# Nanobody substitutions against a bacterial zinc finger protein

The target is a bacterial zinc finger CHC2-type domain-containing protein.

Target sequence: MRKYSGGGYPVEKFNRSNLQSPATYFKEQGLKLTGGGKWKTALCPFHDDHNPSLRVRLDTGGFKCMACGVRGGDVLAFHMQRYDLGFIAAAKQLGAWRVT

Starting nanobody, numbered sequentially rather than by antibody convention: EVQLVESGGGLVQAGGSLRLFCAASGFTIRGYDMAWLRQAPGKRREWVAYIDDDGWTDYADSVRDRFTISRDNAKNTVSLQMNSLKPEDTAIYFCAADEVYPPGYQSPGWEGWHWGQGTQVTVSS

Predicted structure:
């Protein structure tokens, strides 16, 4: 399969517990979430979206776009995808990379 | 080896119905999100229907209420029931699969999915 196949993150300096909750993170990203149930709906930031095609779940931070097929498993993956960042750079921006 | 094989395509009159099947081999679809996409002549491939590994479904607006996706994990198949077919539904229909979301997973789009070869659906007026 062509997808990213690494399970989990390197744990050496990465502290997952420092990630914001998905609800807080997506709100700060400017997503206007609608709908009830497991998957909330928003305009997709990964393509020029005029019809809300992004689905996010607030328990894990997982996301998928029905139109362009972009997907990820958590808010870190979302951040990496949205800003074209590597793992360490994204973890640092989100306060999840230990300096000590 | 991982394969998806679509079947059930054909020629049908407008207003008719058709059921497509997607058989998976080399992996079990349990633990995978599954989708149908289609590509009409001269057009971009577009998403049609989606079913995740726990049965949540969604549809493109153009087919909502006419098409139904379902999965049978025991038979390792996905199906698409297409009712009230229109000439604009004419396309090659593709089955696609991708794993559910592990932490750190990123996919750049539909190109990252496993794809079948497609099955032709032609709707005559």
């Amino acid at each position: 399969m062509r997808k990213y196949s690494g399970g989990g993150y390197p744990v050496e300096k990465f502290n997952r517990s420092n990630l914001q909750s998905p609800a807080t993170y997506f709100k700060e990203q400017g997503l206007k979430l609608t709908g009830g149930g497991k998957w909330k709906t928003a305009l997709c930031p990964f393509h020029d979206d005029h019809n809300p095609s992004l689905r996010v779940r607030l328990d894990t931070g997982g996301f998928k776009c029905m139109a362009c097929g972009v997907r990820g498993g958590d808010v870190l993956a979302f951040h990496m995808q949205r800003y074209d960042l590597g793992f360490i750079a994204a973890a640092k921006q989100l306060g999840a990379w230990r300096v000590t | 080896e991982v394969q998806l094989v679509e079947s059930g395509g054909g020629l049908v009159q407008a207003g008719g119905s058709l059921r497509l099947f997607c058989a998976a081999s080399g992996f079990t679809i349990r633990g995978y999100d599954m989708a149908w996409l289609r590509q009409a002549p001269g057009k971009r491939r577009e998403w049609v229907a989606y079913i995740d590994d726990d049965g949540w479904t969604d549809y493109a607006d153009s087919v909502r209420d006419r098409f139904t996706i379902s999965r049978d994990n025991a038979k390792n198949t996905v199906s698409l029931q297409m009712n009230s077919l229109k000439p604009e539904d004419t396309a090659i229909y593709f089955c696609a699969a991708d794993e559910v979301y592990p932490p750190g997973y990123q996919s750049p789009g539909w190109e990252g999915w496993h794809w079948g070869q497609g099955t032709q659906v032609t709707v005559s007026s």

All structures and binding effects described here come from computational prediction, not from experiments.

## CDR2 and the end of CDR3

The first candidate combines W56Q and H114I, and is predicted to perform far worse than the starting design, the initial template. In the template, binder W56 lies against target W39, R55 and K64, while binder H114 meets target M1. The candidate cannot be placed reliably on the target. Losing the broad tryptophan ring is a plausible cause, but neither substitution is tested alone.

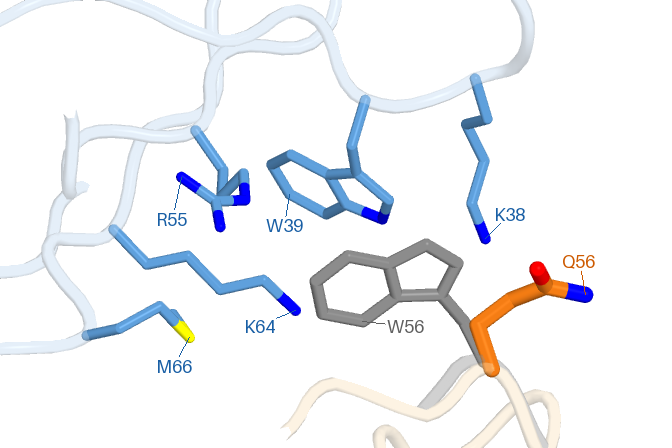
W56Q overlaid on the template's pose, with the old side chain gray, the new one orange, and target K38, W39, R55, K64 and M66 blue. Here and below, any dashes link polar atoms that lie close in one sampled model; the description keeps to bonds found in a majority of the models.

## CDR3 along the target's N-terminus and R71 strand

Applied together, Y101I and Q106Y are predicted to be highly beneficial for binding, and this candidate becomes the template. Binder Y101 contacts target W39, K64 and R71; the smaller isoleucine keeps R71 and meets M1 and G72 instead. Binder Q106 sits by target A77 and M80, whereas tyrosine rests against R2, Y4 and Q81 and forms a backbone hydrogen bond with R2. Closer engagement of the target's N-terminus may explain the pair's gain.

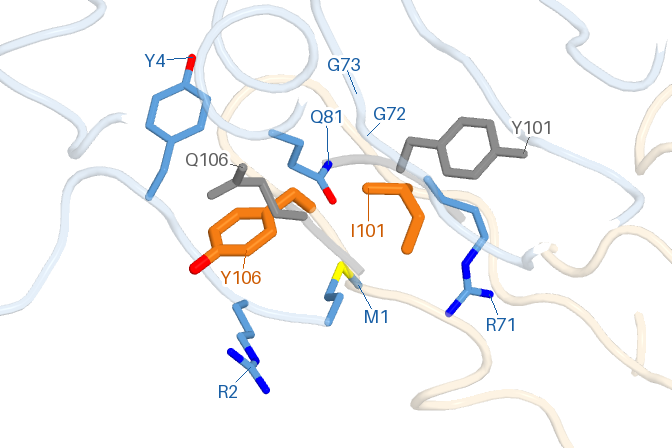
Y101I and Q106Y among target M1, R2, Y4, R71, G72 and Q81.

Variant G109D behaves in the model much like the template, which stays. Binder G109 only grazes target C68, G69 and V70. Aspartate adds a hydrogen bond to target R71, but through its backbone, so the new charge seems to contribute little.

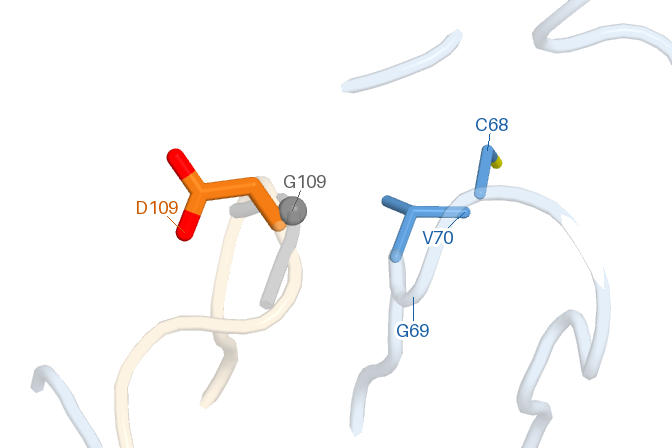
G109D beside target C68, G69 and V70.

S107V with W110R leaves the predicted hold on the target looser, and is not kept. Binder S107 hydrogen-bonds with target R71; valine touches M1 and R71 without those bonds. Binder W110 covers target A67, C68 and G69, while arginine shifts toward V70. A flexible, charged chain may cover this loop less well than a flat ring, though either substitution could be responsible.

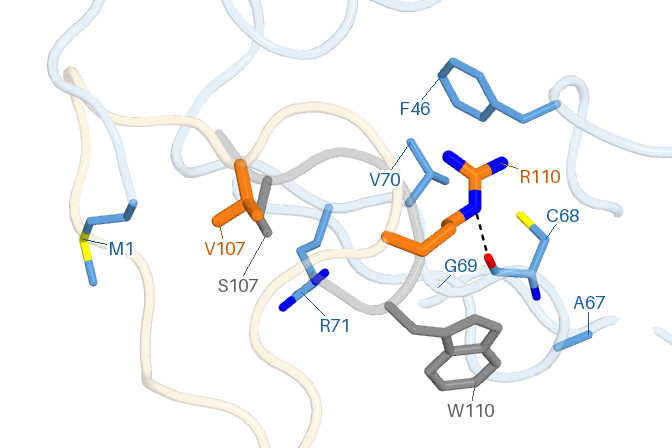
S107V and W110R with target M1, F46 and A67 through R71.

For this binder, P102R helps predicted binding and is carried forward. Proline rests on target M1, whereas arginine merely brushes G73, so its own contacts do not explain the gain. Removing proline's backbone constraint may let CDR3 settle differently: binder I101 now reaches target G73, and the backbone of binder G109 bonds to target R71.

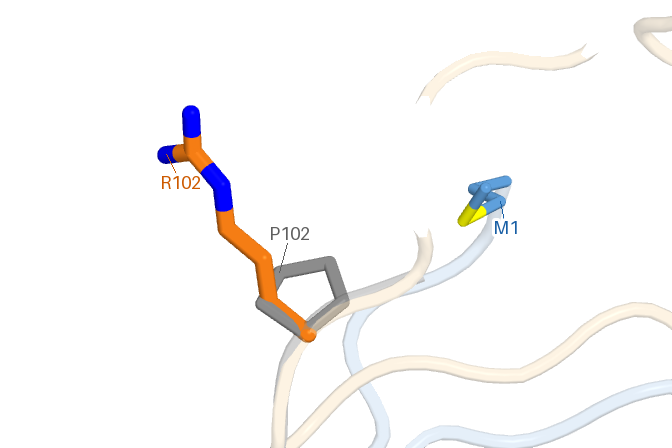
P102R near target M1.

The form with P108T and G109E is expected to perform on a par with the template, and is set aside. Binder position 108 goes from resting on target R2 to glancing contacts, and position 109 loses its backbone bond to target R71. Binder E99 gains such a bond, perhaps compensating.

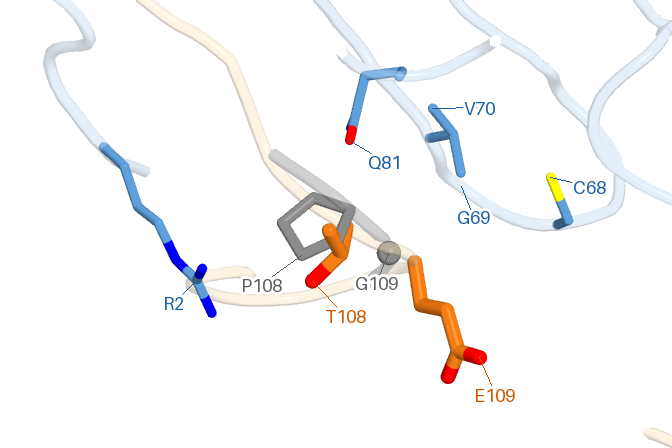
P108T and G109E with target R2, C68, G69, V70 and Q81.

Y106H is predicted to be detrimental to binding, so tyrosine stays. Histidine preserves the backbone bond with target R2 and the contact with Y4, and hydrogen-bonds to Q81. However, it no longer nestles against target R2 and Q81, and binder P108 also loses R2. The larger tyrosine ring probably fills this site better.

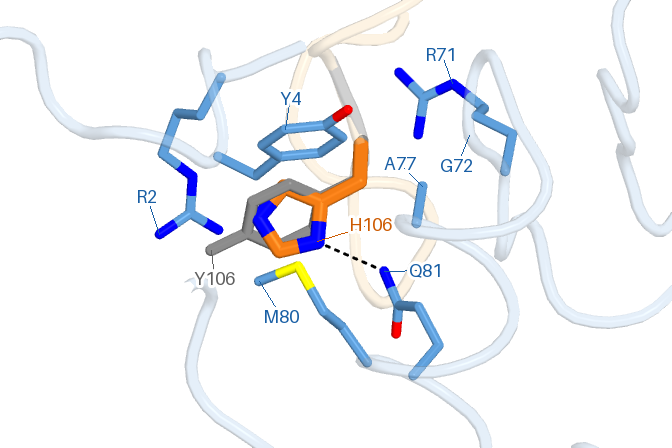
Y106H surrounded by target R2, Y4, A77, M80 and Q81.

Variant R102H is modelled as roughly equivalent to the template, which keeps arginine. Both side chains only skim target G73. This supports the idea that the earlier gain owes more to removing proline than to adding a positive charge.

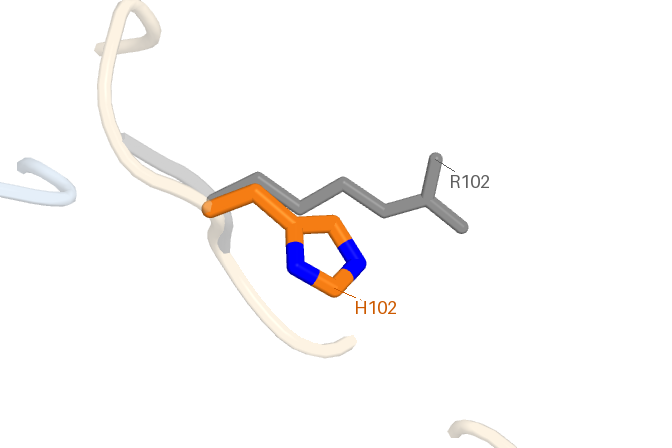
R102H, with no target residue near enough to be drawn.

P103G with G109P loosens the computed hold and is dropped. Binder position 103 stays at the fringe of target R16, G73 and D74. At 109, proline leans on target G69 and the backbone bond to R71 disappears, as does binder W113's contact with that arginine. Moving a rigid residue from one place to another may reshape the loop unfavorably.

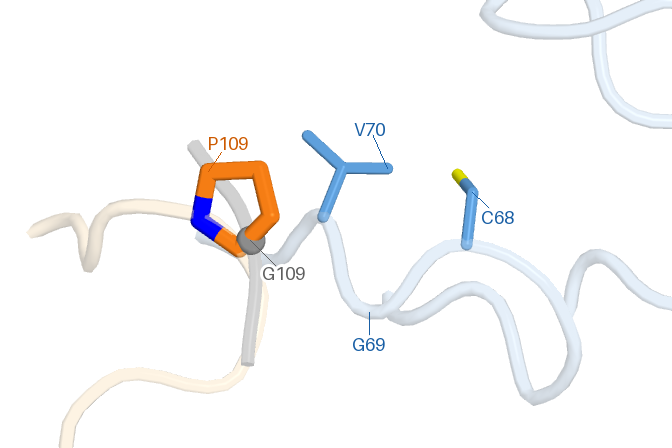
G109P next to target C68, G69 and V70.

Together, S107Y and P108M hinder predicted binding, leaving the template unchanged. Binder Y107 retains the backbone pairing with target R71 and adds contact with M1, while binder M108 meets target R2 as proline does. Elsewhere, binder Y106 loses target Q81 and binder W110 loses target M66, suggesting that the extra bulk displaces neighbors.

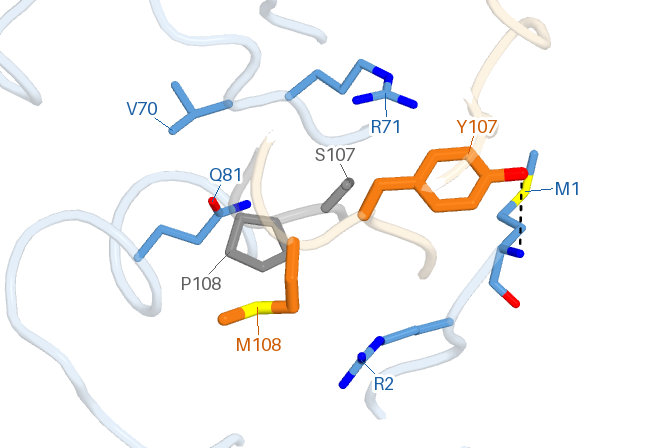
S107Y and P108M with target M1, R2, V70, R71 and Q81.

The Y105Q form is predicted to perform about as well as the template, and is not adopted. Tyrosine spans target M1, R2 and K3; glutamine keeps only M1 of these, but preserves the backbone bond with G73. Binder Y106 picks up target K3 and M80. The main chain may matter more than the ring at 105.

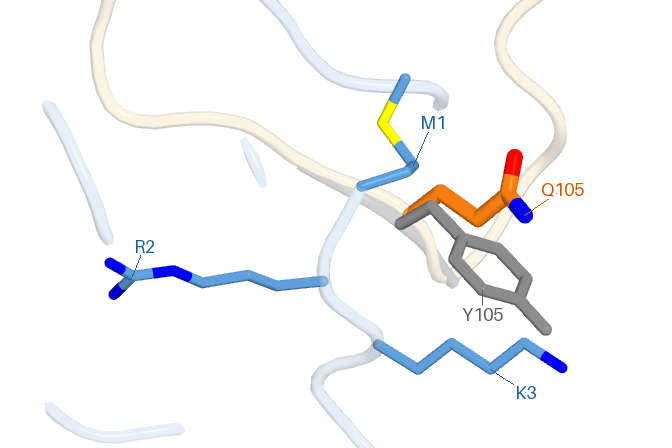
Y105Q alongside target M1, R2 and K3.

## Charged contacts and the CDR3 backbone

D58Y with R102G is predicted to harm binding and is discarded. Binder D58 forms a salt bridge with target R55, which tyrosine trades for contact with W39 and a hydrogen bond to its backbone. Glycine at 102, like arginine, hardly reaches target G73. Either the lost charge pair or a floppier CDR3 could account for the decline.

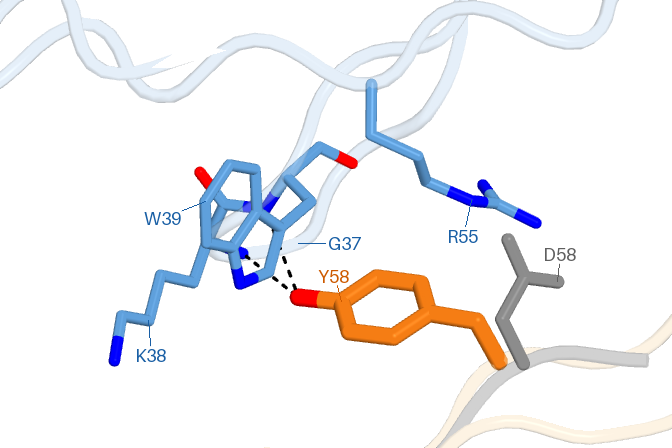
D58Y near target G37, K38, W39 and R55.

The candidate with S107P and E111G behaves in the model as a severely compromised binder, so the template stands. Proline lacks both serine's hydroxyl and its backbone NH, and the hydrogen bonds from 107 to target R71 vanish. Binder E111 has a salt bridge with target R2 and a backbone bond to R71; glycine makes no lasting contact. Both losses may contribute.

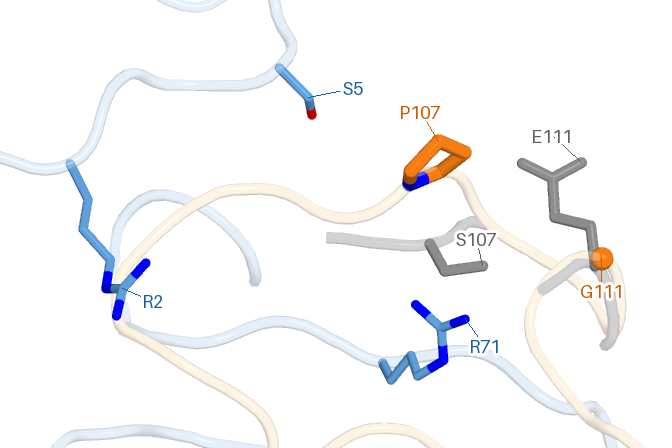
S107P and E111G with target R2, S5 and R71.

D33R with G109H leaves the expected hold far looser and is rejected. In the template, binder D33 pairs with target K64, and the backbone of binder G109 bonds to target R71. No dependable arrangement emerges for the candidate. Arginine facing lysine suggests charge repulsion, although histidine's bulk could also interfere.

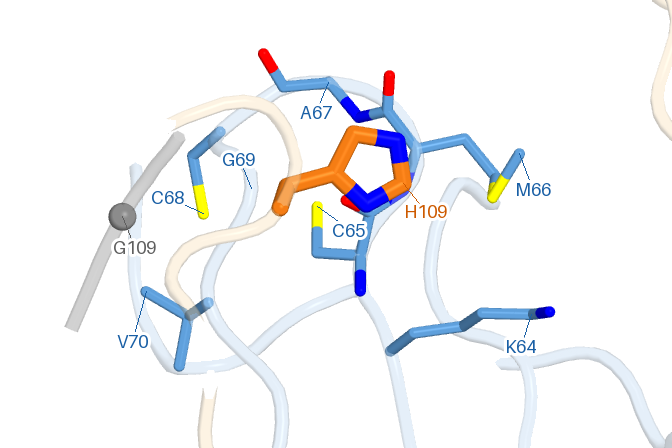
G109H overlaid on the template's pose, beside target K64 through V70.

G104P with E111V greatly hinders predicted binding and is not retained. The backbone of binder G104 bonds to target Y4 and D74, a geometry proline may be unable to adopt. Valine cannot reproduce binder E111's salt bridge with target R2. The modelled complex is too uncertain to reveal new contacts.

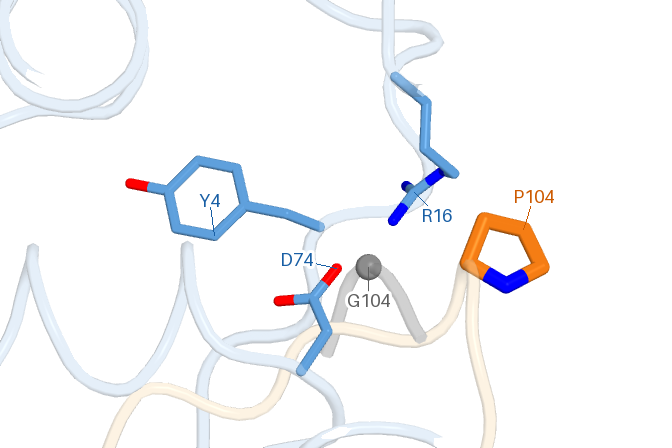
G104P near target Y4, R16 and D74.

The form with G104D and W110N is computed to perform far worse than the template, which again stays. Its position on the target is unresolved. Aspartate may crowd the glycine site by target Y4 and repel D74, while asparagine offers much less surface than tryptophan for covering target M66 through G69.

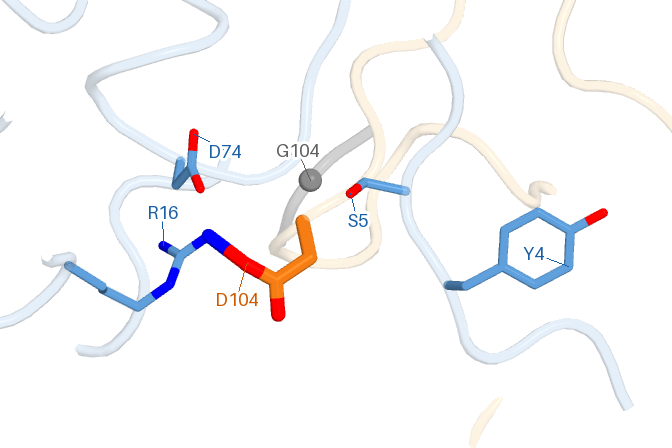
G104D with target Y4, S5, R16 and D74.

E99V with V100A is predicted to benefit binding and becomes the template. Both original residues only graze target M1. Binder V99 now bonds through its backbone to target R71, while binder A100 lightly touches target M1 and R71. Binder D33 and Y50 switch their polar contacts from target K64 to R71, and binder D52 moves from target K38 to K64. The gain may come from this rearrangement more than from the new side chains' own contacts.

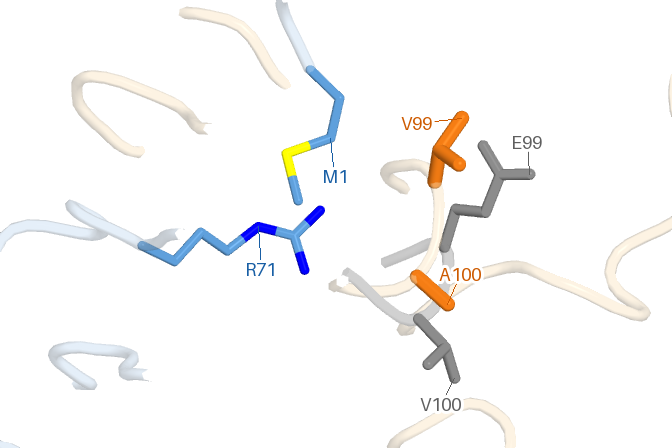
E99V and V100A beside target M1 and R71.

## The whole interface

The best design overall carries E99V, V100A, Y101I, P102R and Q106Y. It is predicted to bind far better than the start, with a confidently modelled interface.

Final sequence: EVQLVESGGGLVQAGGSLRLFCAASGFTIRGYDMAWLRQAPGKRREWVAYIDDDGWTDYADSVRDRFTISRDNAKNTVSLQMNSLKPEDTAIYFCAADVAIRPGYYSPGWEGWHWGQGTQVTVSS

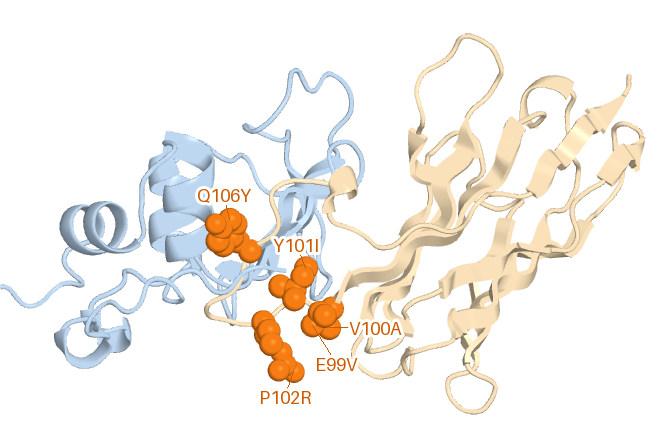
The final complex, with the target pale blue, the binder pale orange and side chains that differ from the start as orange spheres.

The predictions favor acidic binder residues facing the target's basic ones: D33 and D98 at R71, D52 at K64, D54 at K38, and D58 at R55. They also favor large aromatics, with binder W56 against target W39, binder Y106 against target R2, Y4 and Q81, and binder W110 over the target's M66 to G69 loop. Of these, only Y106 is tested alone; the others rest on contacts or paired substitutions.

Within CDR3, the predictions favor small residues that preserve backbone pairing, namely glycine at 104 and serine at 107, along with valine, alanine and isoleucine at 99 to 101 and arginine or histidine rather than proline at 102. Glutamine at 105 and an acidic residue at 109 are tolerated. On the evidence of paired substitutions, the changes to avoid are a positive charge at 33, loss of the acids at 58 and 111, loss of the tryptophans at 56 and 110, and proline at 104, 107 or 109.